Side-chain recognition between a nanobody and a Halobacteriales thioredoxin

The target was a thioredoxin from the Halobacteriales, one of a family of small proteins that carry out thiol and disulfide exchange.

Target sequence: MTTDIETDASAPTEPVHVDGQSELNDAVADYDVVLADFYADWCGPCQMLEPVVEALAAETDAAVAKVDVDENQQLATAYGVRGVPTLVLFADGEQVEEIVGVQGEDELRSLVEQYTA

The binder was a nanobody of 121 residues, numbered here sequentially rather than by an antibody scheme.

Starting sequence: QVQLQESGGGVVGPGGSLRLACAFSGRIDSNYAMAWFRQTPGEERDFVAAIRLSDGKTSYGDFVEGRFTITRDNAKNTVNLQMNFLKPEDTADYYCAAKDLSSYSVTYSYWGQGTQVTVSS

Folding the sequences together gives this model.
Amino acid sequence: MTTDIETDASAPTEPVHVDGQSELNDAVADYDVVLADFYADWCGPCQMLEPVVEALAAETDAAVAKVDVDENQQLATAYGVRGVPTLVLFADGEQVEEIVGVQGEDELRSLVEQYTA
Amino acid sequence: QVQLQESGGGVVGPGGSLRLACAFSGRIDSNYAMAWFRQTPGEERDFVAAIRLSDGKTSYGDFVEGRFTITRDNAKNTVNLQMNFLKPEDTADYYCAAKDLSSYSVTYSYWGQGTQVTVSS
């Protein structure tokens, strides 16, 4: 039995920004489902996804981790992210999906909910 | 042919200021973002700042903490980095880079040769 003070594994209800591999690894280890949103401030379509990923953080059990690719060039390379927006879905510590480019809210929600149910 | 040329590097004491400039030519137009990165030998490049040429929207690396300001002058085909309150840890080679935003690639395709900034105590 663990006596960890953070035993409630409820995902954050807002997207969290991660800096570096260590923070992304921590999120992937801490939560059952993590949606990593690789984005850049210069990216118009990335801005269109912001309300979508905010809704997913608030309305599903997935944790949403935002990764700024200009700040995290090595992390983007490590996951093979060559363009933005790119969403990477982790379930139980494993990468299970990669979505490159613009994605509709309904399709993304359905995909995430397959892993949170 | 795209060319990027940095200038303005030098040696300055802690707390001092420098202004870097990047002159660009060739096919770089309003569909581009320009950026500054810095690198110490043997380490990863750190993102410093970017500016979208079409509307001047800016982005800064977290370590900048309000000390640097990136600006553009589209008429002169330059971007500038005003660096204030310099610290020894800002010592690095500073590189200008350019990216065509029509592809939304994470990769900056064009790079300058770099200009050295040394902050000595």

The site on the target comprised the stretch from D41 to P45, the acidic loop from V69 to E71, the helical residues Q73, Q74 and A76, and the loop from V81 to V84. All structures and all effects on binding described here were computed by a predictive model, and none was measured.

In the starting design, the binder's CDR3 lay against target W42 and the V81 to V84 loop, with Y104 and V106 forming backbone-to-backbone hydrogen bonds to target V84 and R82, respectively. CDR2 met target D41 and W42, while framework residues reached D70, E71, Q73 and Q74. Each trial applied substitutions chosen by a script to the incumbent, the best design up to that point, and was judged against it.

Trial 1 changed L to D at position 101 and S to I at position 105, both in CDR3, and came out behind in the prediction. L101 had rested against target W42, and S105 had hydrogen-bonded to the backbone of target R82. The variant could not be placed reliably on the target. Putting a carboxylate beside an indole ring and removing a bonding hydroxyl were both plausible costs. The starting design remained the incumbent.

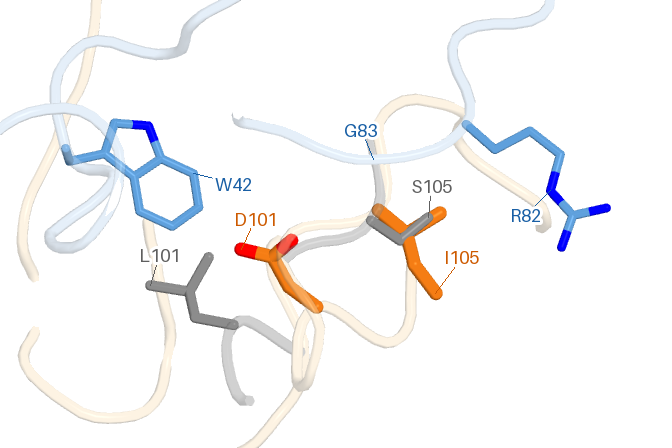
L to D at position 101 and S to I at position 105 near target W42, R82 and G83, with old side chains in gray, new ones in orange and target residues in blue. Throughout, dashed lines are the polar contacts of just the one model drawn; the text goes by what most predictions agree on, which may be fewer bonds.

Trial 2 changed S to F at position 59 in CDR2 and K to R at position 99 in CDR3, and the pair outperformed the incumbent in silico. The pose shifted. Where S59 had hydrogen-bonded to target D41, F59 lay against D70 and E71, and where K99 had leaned on target W42, R99 formed a salt bridge with D70. Binder F47 moved from target D70 and E71 to Q73. Binder R52 traded its hydrogen bond to the W42 backbone for packing against that residue, and gained its own salt bridge to D70. Pairing this acidic loop with arginines probably helped, although the credit could not be divided between the substitutions. Both were carried forward.

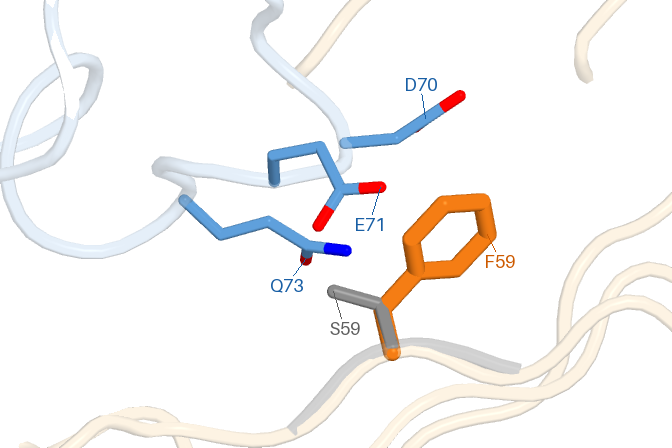
S to F at position 59 beside target D70, E71 and Q73, with the old binder laid onto the new pose.

Trial 3 combined F to M at position 59 with S to T at position 105, and was far inferior by the score. No dependable pose emerged. A flexible methionine may have covered target D70 and E71 less well than a flat ring, or the extra methyl of threonine may have disturbed CDR3 where S105 bonded to the target R82 backbone. Neither substitution was kept.

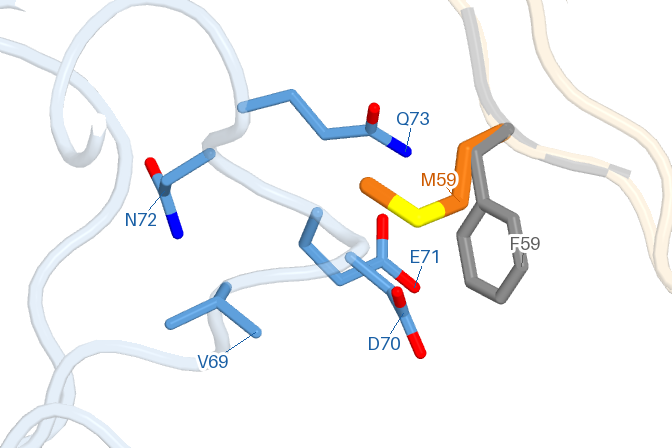
F to M at position 59 near target V69 to Q73, with the variant laid onto the earlier design's pose.

In trial 4, R to W at position 52 and F to Y at position 59 were expected to reduce affinity greatly. R52, in CDR2, had formed salt bridges with target D41 and D70 while lying against W42. Tryptophan could not supply that charge, and tyrosine added a hydroxyl to the ring facing target D70 and E71. The variant's placement was too uncertain to show which mattered, and the incumbent stood.

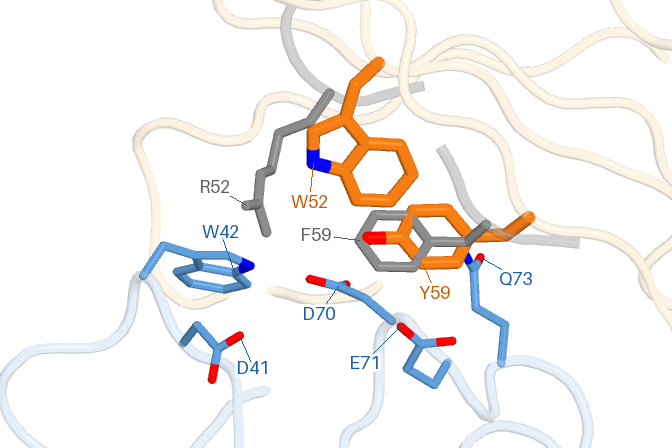
R to W at position 52 and F to Y at position 59, with target D41, W42, D70, E71 and Q73.

Trial 5 made a single CDR3 substitution, Y to W at position 108, which underperformed in silico. Y108 had both packed against target Q73 and hydrogen-bonded to it, whereas the indole only grazed it. Binder V106 picked up contacts with target W42 and V84, apparently without making up the loss. Tyrosine was retained.

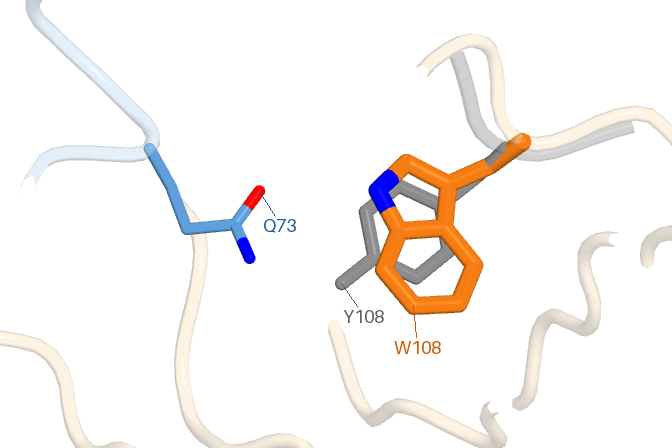
Y to W at position 108 next to target Q73.

Trial 6 changed R to I at position 99 and came out far behind in the prediction. The arginine had reached target D70 with a salt bridge, and without it the model found no convincing arrangement of the complex. Since the starting lysine had also supported a pose, the position seemed to need a long, positively charged side chain, which the short, nonpolar isoleucine was not. R99 stayed.

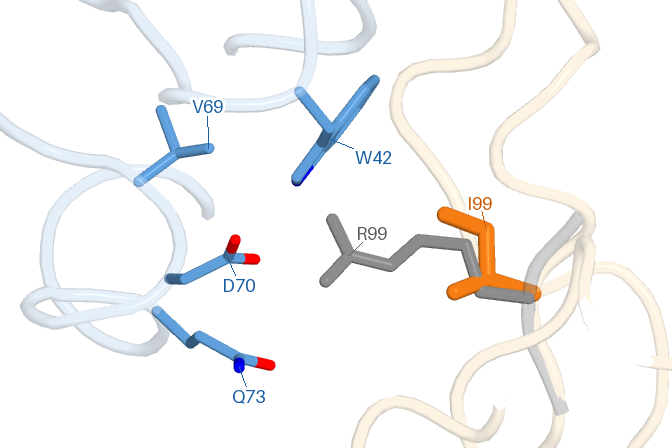
R to I at position 99 near target W42, V69, D70 and Q73, with the variant laid onto the earlier design's pose.

Trial 7 paired R to F at position 99 with Y to I at position 104, and the variant was greatly inferior by the score. Again the charge facing target D70 was removed, along with the CDR3 ring that had covered target W42, C43 and P45. No reliable pose remained. In light of trial 6, losing the arginine might have sufficed, so the result said little about isoleucine at position 104. Both were discarded.

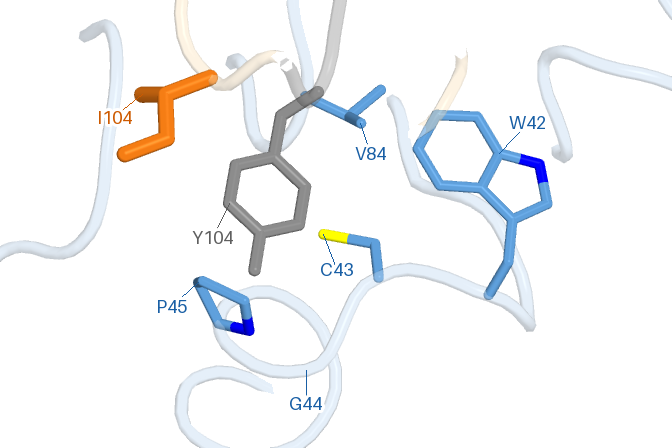
Y to I at position 104 near target W42, C43, G44, P45 and V84, with the variant laid onto the earlier design's pose.

In trial 8, A to L at position 50 in CDR2 and V to L at position 106 in CDR3 were together expected to enhance affinity. Position 50 only brushed target Q73, before and after. L106 preserved the valine's contacts with target V69, V81, R82 and G83 and its backbone hydrogen bond to R82, and extended to W42 and V84. Binder K57 lost a salt bridge to target D41, and binder Y108 lost its packing against Q73. Fuller occupation of a largely nonpolar hollow was a plausible source of the gain, but it was not isolated. The double variant became the incumbent.

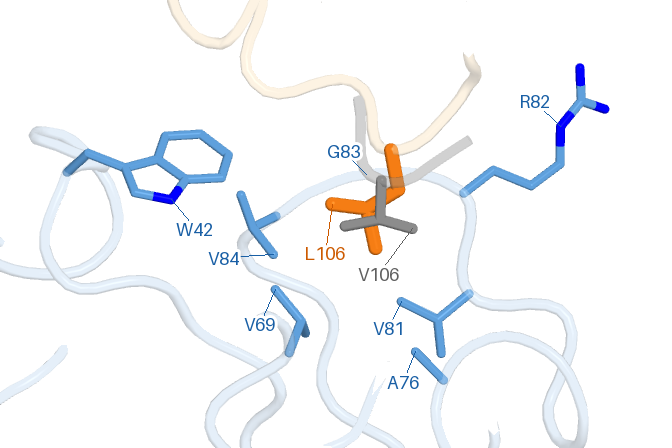
V to L at position 106 among target W42, V69, A76 and V81 to V84.

Trial 9 changed F to L at position 59 and S to N at position 105, and underperformed by a wide margin in silico. The complex could not be modelled with confidence. F59 had lain across target D70 and E71, while S105 by now only skimmed target R82 and G83. That cast some suspicion on the loss of the ring, though asparagine might also have altered the shape of CDR3. The incumbent was unchanged.

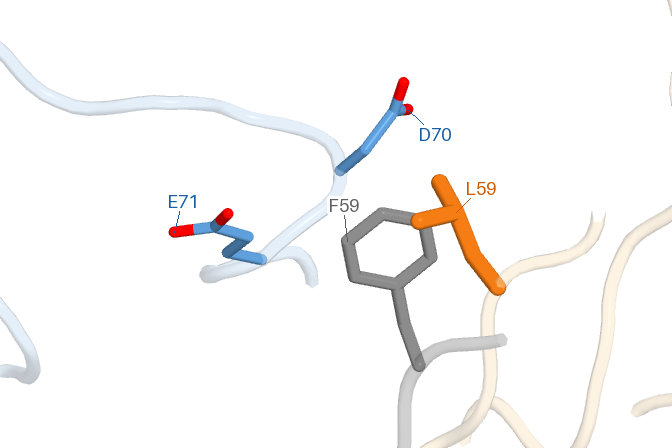
F to L at position 59 beside target D70 and E71.

Trial 10, L to Y at position 106 alone, came out far behind in the prediction. The tyrosine kept the backbone hydrogen bond to target R82 and still touched V69, but it turned toward Q73 and A76, hydrogen-bonding to both the side chain and the backbone of Q73. It gave up target W42, V81, G83 and V84. The hollow that had accepted valine and leucine seemed ill suited to a long, polar-tipped ring, and the new hydrogen bonds did not appear to repay the lost packing. Leucine was kept.

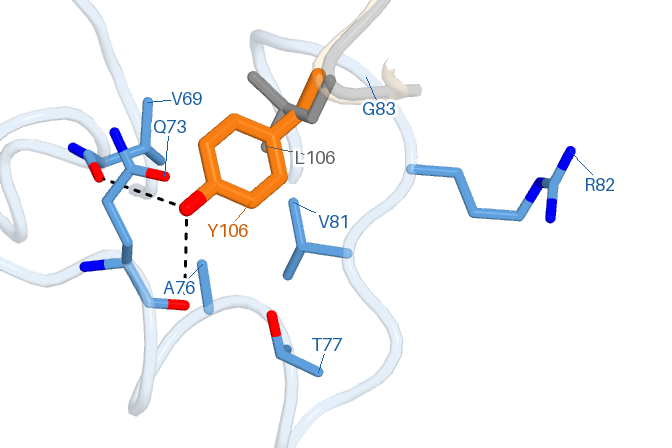
L to Y at position 106 with target V69, Q73, A76, T77, V81, R82 and G83.

Trial 11 introduced T to A at position 58 in CDR2 and S to R at position 103 in CDR3, and proved superior by the score. Neither position made a consistent contact with the target in either design, so the contacts did not explain the gain. Added positive charge near an acidic protein, or an effect on loop shape, could only be conjectured. Both substitutions entered the incumbent.

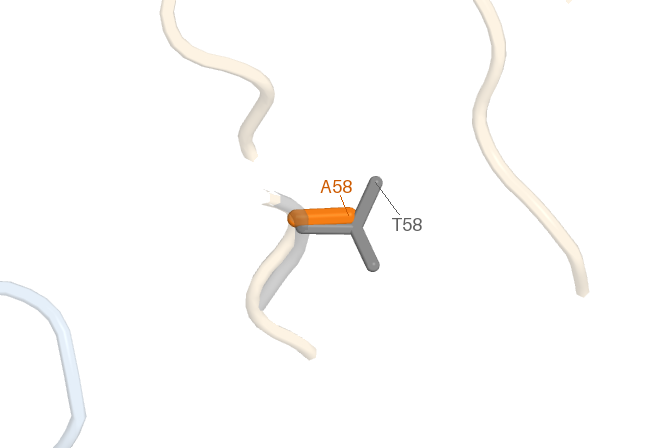
T to A at position 58, with no target residue close enough to be drawn.

In trial 12, F to K at position 59 and T to W at position 107 in CDR3 were predicted to reduce affinity sharply. K59 remained against target D70 and E71 and formed salt bridges with D41 and D68, while binder K57 regained its bridge to D41. However, binder R52 lost its bridge to target D70, and L106 lost touch with target W42 and V84. W107 found no steady partner, where threonine had lightly touched target R82. The new ion pairs apparently came at the expense of more valuable contacts, and the variant was set aside.

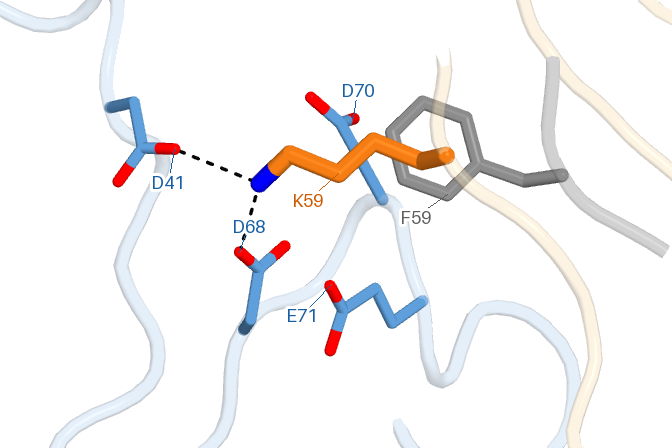
F to K at position 59 with target D41, D68, D70 and E71.

Trial 13 changed only T to E at position 107, and it outperformed the incumbent in silico. Threonine had scarcely reached target R82, but the longer glutamate lay along it and formed a salt bridge. The gain was most simply read as charge complementarity, since R82 offered a positive charge in an otherwise acidic site. E107 was carried forward.

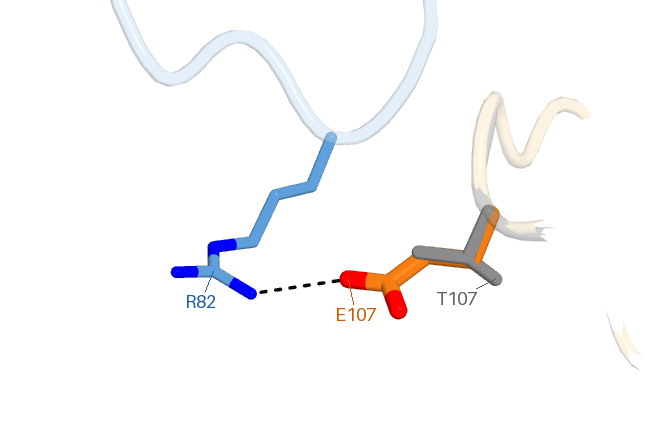
T to E at position 107 beside target R82.

Trial 14 changed K to N at position 57 in CDR2 and E to W at position 107, and was much inferior by the score. K57 had made only glancing contact with target D41, and asparagine made no lasting contact at all. W107 merely brushed target R82, and the salt bridge was gone. Given trial 13, that loss probably contributed, although a share from position 57 could not be excluded. Neither was adopted.

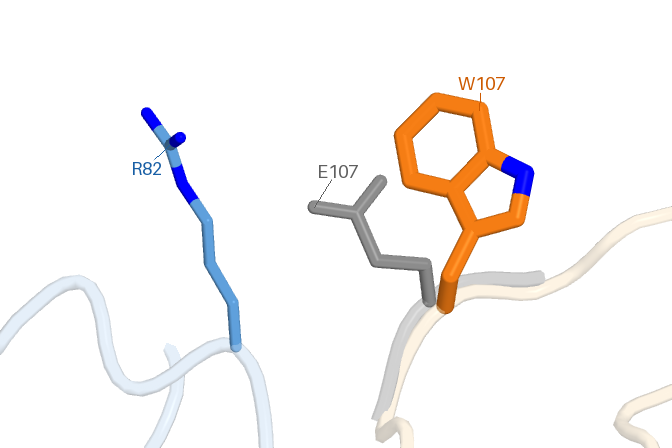
E to W at position 107 beside target R82.

Trial 15 joined F to L at position 59 with Y to D at position 104, and came out far behind in the prediction. Y104 had covered target W42, C43, P45 and V84 while its backbone bonded to V84. A small, charged aspartate was chemically a poor match for that nonpolar surface, but the ring over target D70 and E71 was removed too, and no trustworthy pose was left to distinguish the effects. The incumbent held.

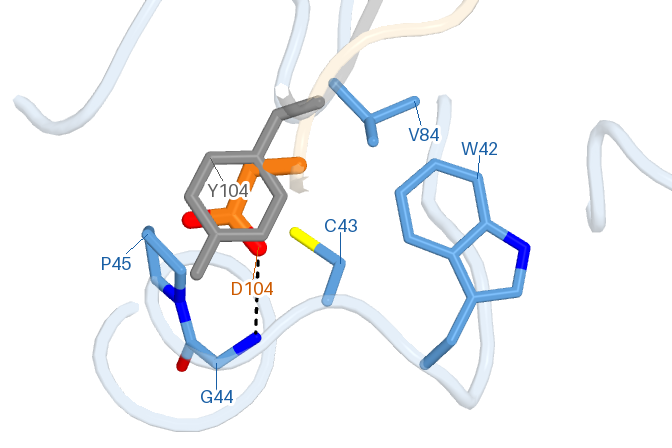
Y to D at position 104 with target W42, C43, G44, P45 and V84.

In trial 16, F to M at position 59 and Y to W at position 104 underperformed severely in silico. The model again failed to settle on a binding geometry. Tryptophan kept position 104 aromatic but may have been too bulky for the surface around target P45. Methionine at position 59 had also been part of the loss in trial 3, so tryptophan could not be blamed with certainty. Both were dropped.

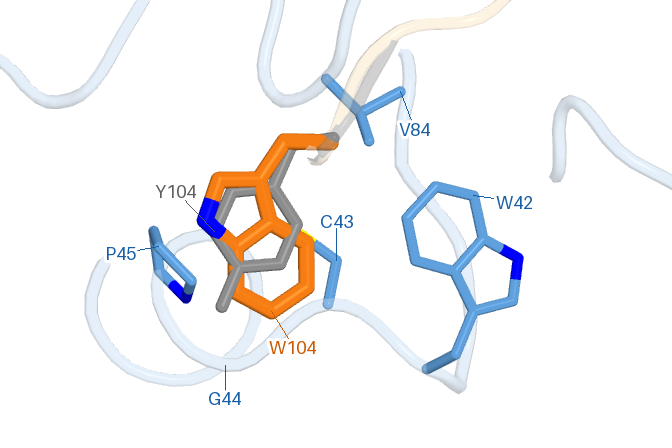
Y to W at position 104 with target W42, C43, G44, P45 and V84.

Trial 17 changed L to I at position 50 and R to Y at position 52, and was expected to reduce affinity. Position 50 stayed at the margin of the interface, near target Q73. Y52 lay against target W42 and D70 and hydrogen-bonded to both, but the arginine's salt bridges to D41 and D70 disappeared. As with tryptophan in trial 4, a neutral ring seemed a poorer partner for these carboxylates, though neither replacement was tested alone. L50 and R52 remained.

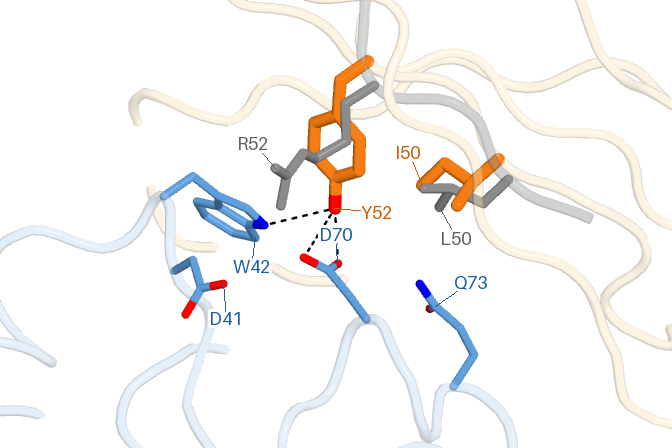
R to Y at position 52 and L to I at position 50, with target D41, W42, D70 and Q73.

Trial 18 combined F to K at position 59 with Y to N at position 108, and was far inferior by the score. F59 had covered target D70 and E71, whereas Y108 retained only a faint contact with target Q73. The variant had no credible pose. Lysine at position 59 had yielded one in trial 12, so the tyrosine may have mattered more than its contact suggested, perhaps by supporting CDR3. The variant was rejected.

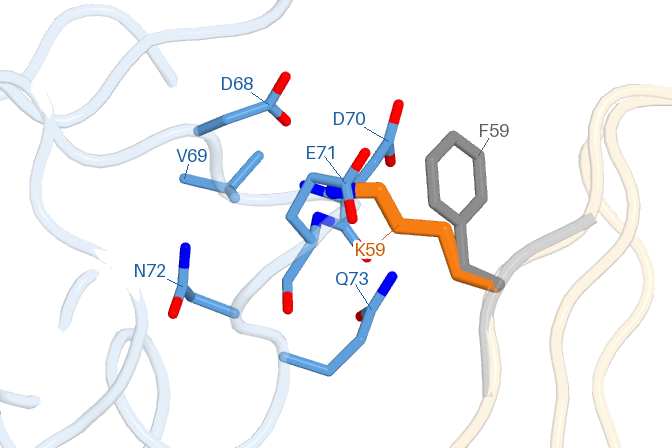
F to K at position 59 near target D68 to Q73, with the variant laid onto the earlier design's pose.

The best design overall was the incumbent established in trial 13, which came out far ahead of the starting design in the prediction and had a confidently modelled interface. It differed from the start at L50, A58, F59, R99, R103, L106 and E107.

Final sequence: QVQLQESGGGVVGPGGSLRLACAFSGRIDSNYAMAWFRQTPGEERDFVALIRLSDGKAFYGDFVEGRFTITRDNAKNTVNLQMNFLKPEDTADYYCAARDLSRYSLEYSYWGQGTQVTVSS

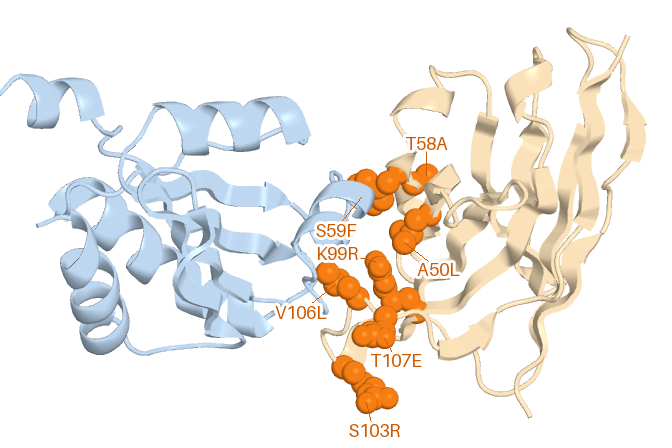
The whole final complex, with the target in pale blue, the binder in pale orange and the side chains that differ from the start as orange spheres.

Against this target, the predictions favored a nonpolar CDR3 core flanked by matched charges. The core was leucine at binder position 106, filling the hollow among target W42, V69 and V81 to V84, with L101 against W42 and Y104 over W42, C43 and P45. The backbones of positions 104 and 106 bonded to target V84 and R82. On the flanks, the favored residues were arginine at position 52 for target D41 and D70, glutamate at position 107 for target R82, and arginine at position 99, which bridged to target D70 earlier and hydrogen-bonded to Q73 in the final model. Phenylalanine at position 59 covered target D70 and E71, and every variant that replaced it scored far lower, although each carried a second substitution. Framework residues D46 and F47 completed the interface at target Q74 and Q73.

The predictions disfavored tyrosine at position 106, tryptophan at position 108 and isoleucine at position 99, each tested singly. Paired substitutions also argued, less firmly, against aromatic rings at positions 52, 99 and 107 and against replacing Y104. Extra hydrogen bonds or salt bridges were not favored when they came at the cost of the nonpolar packing around position 106.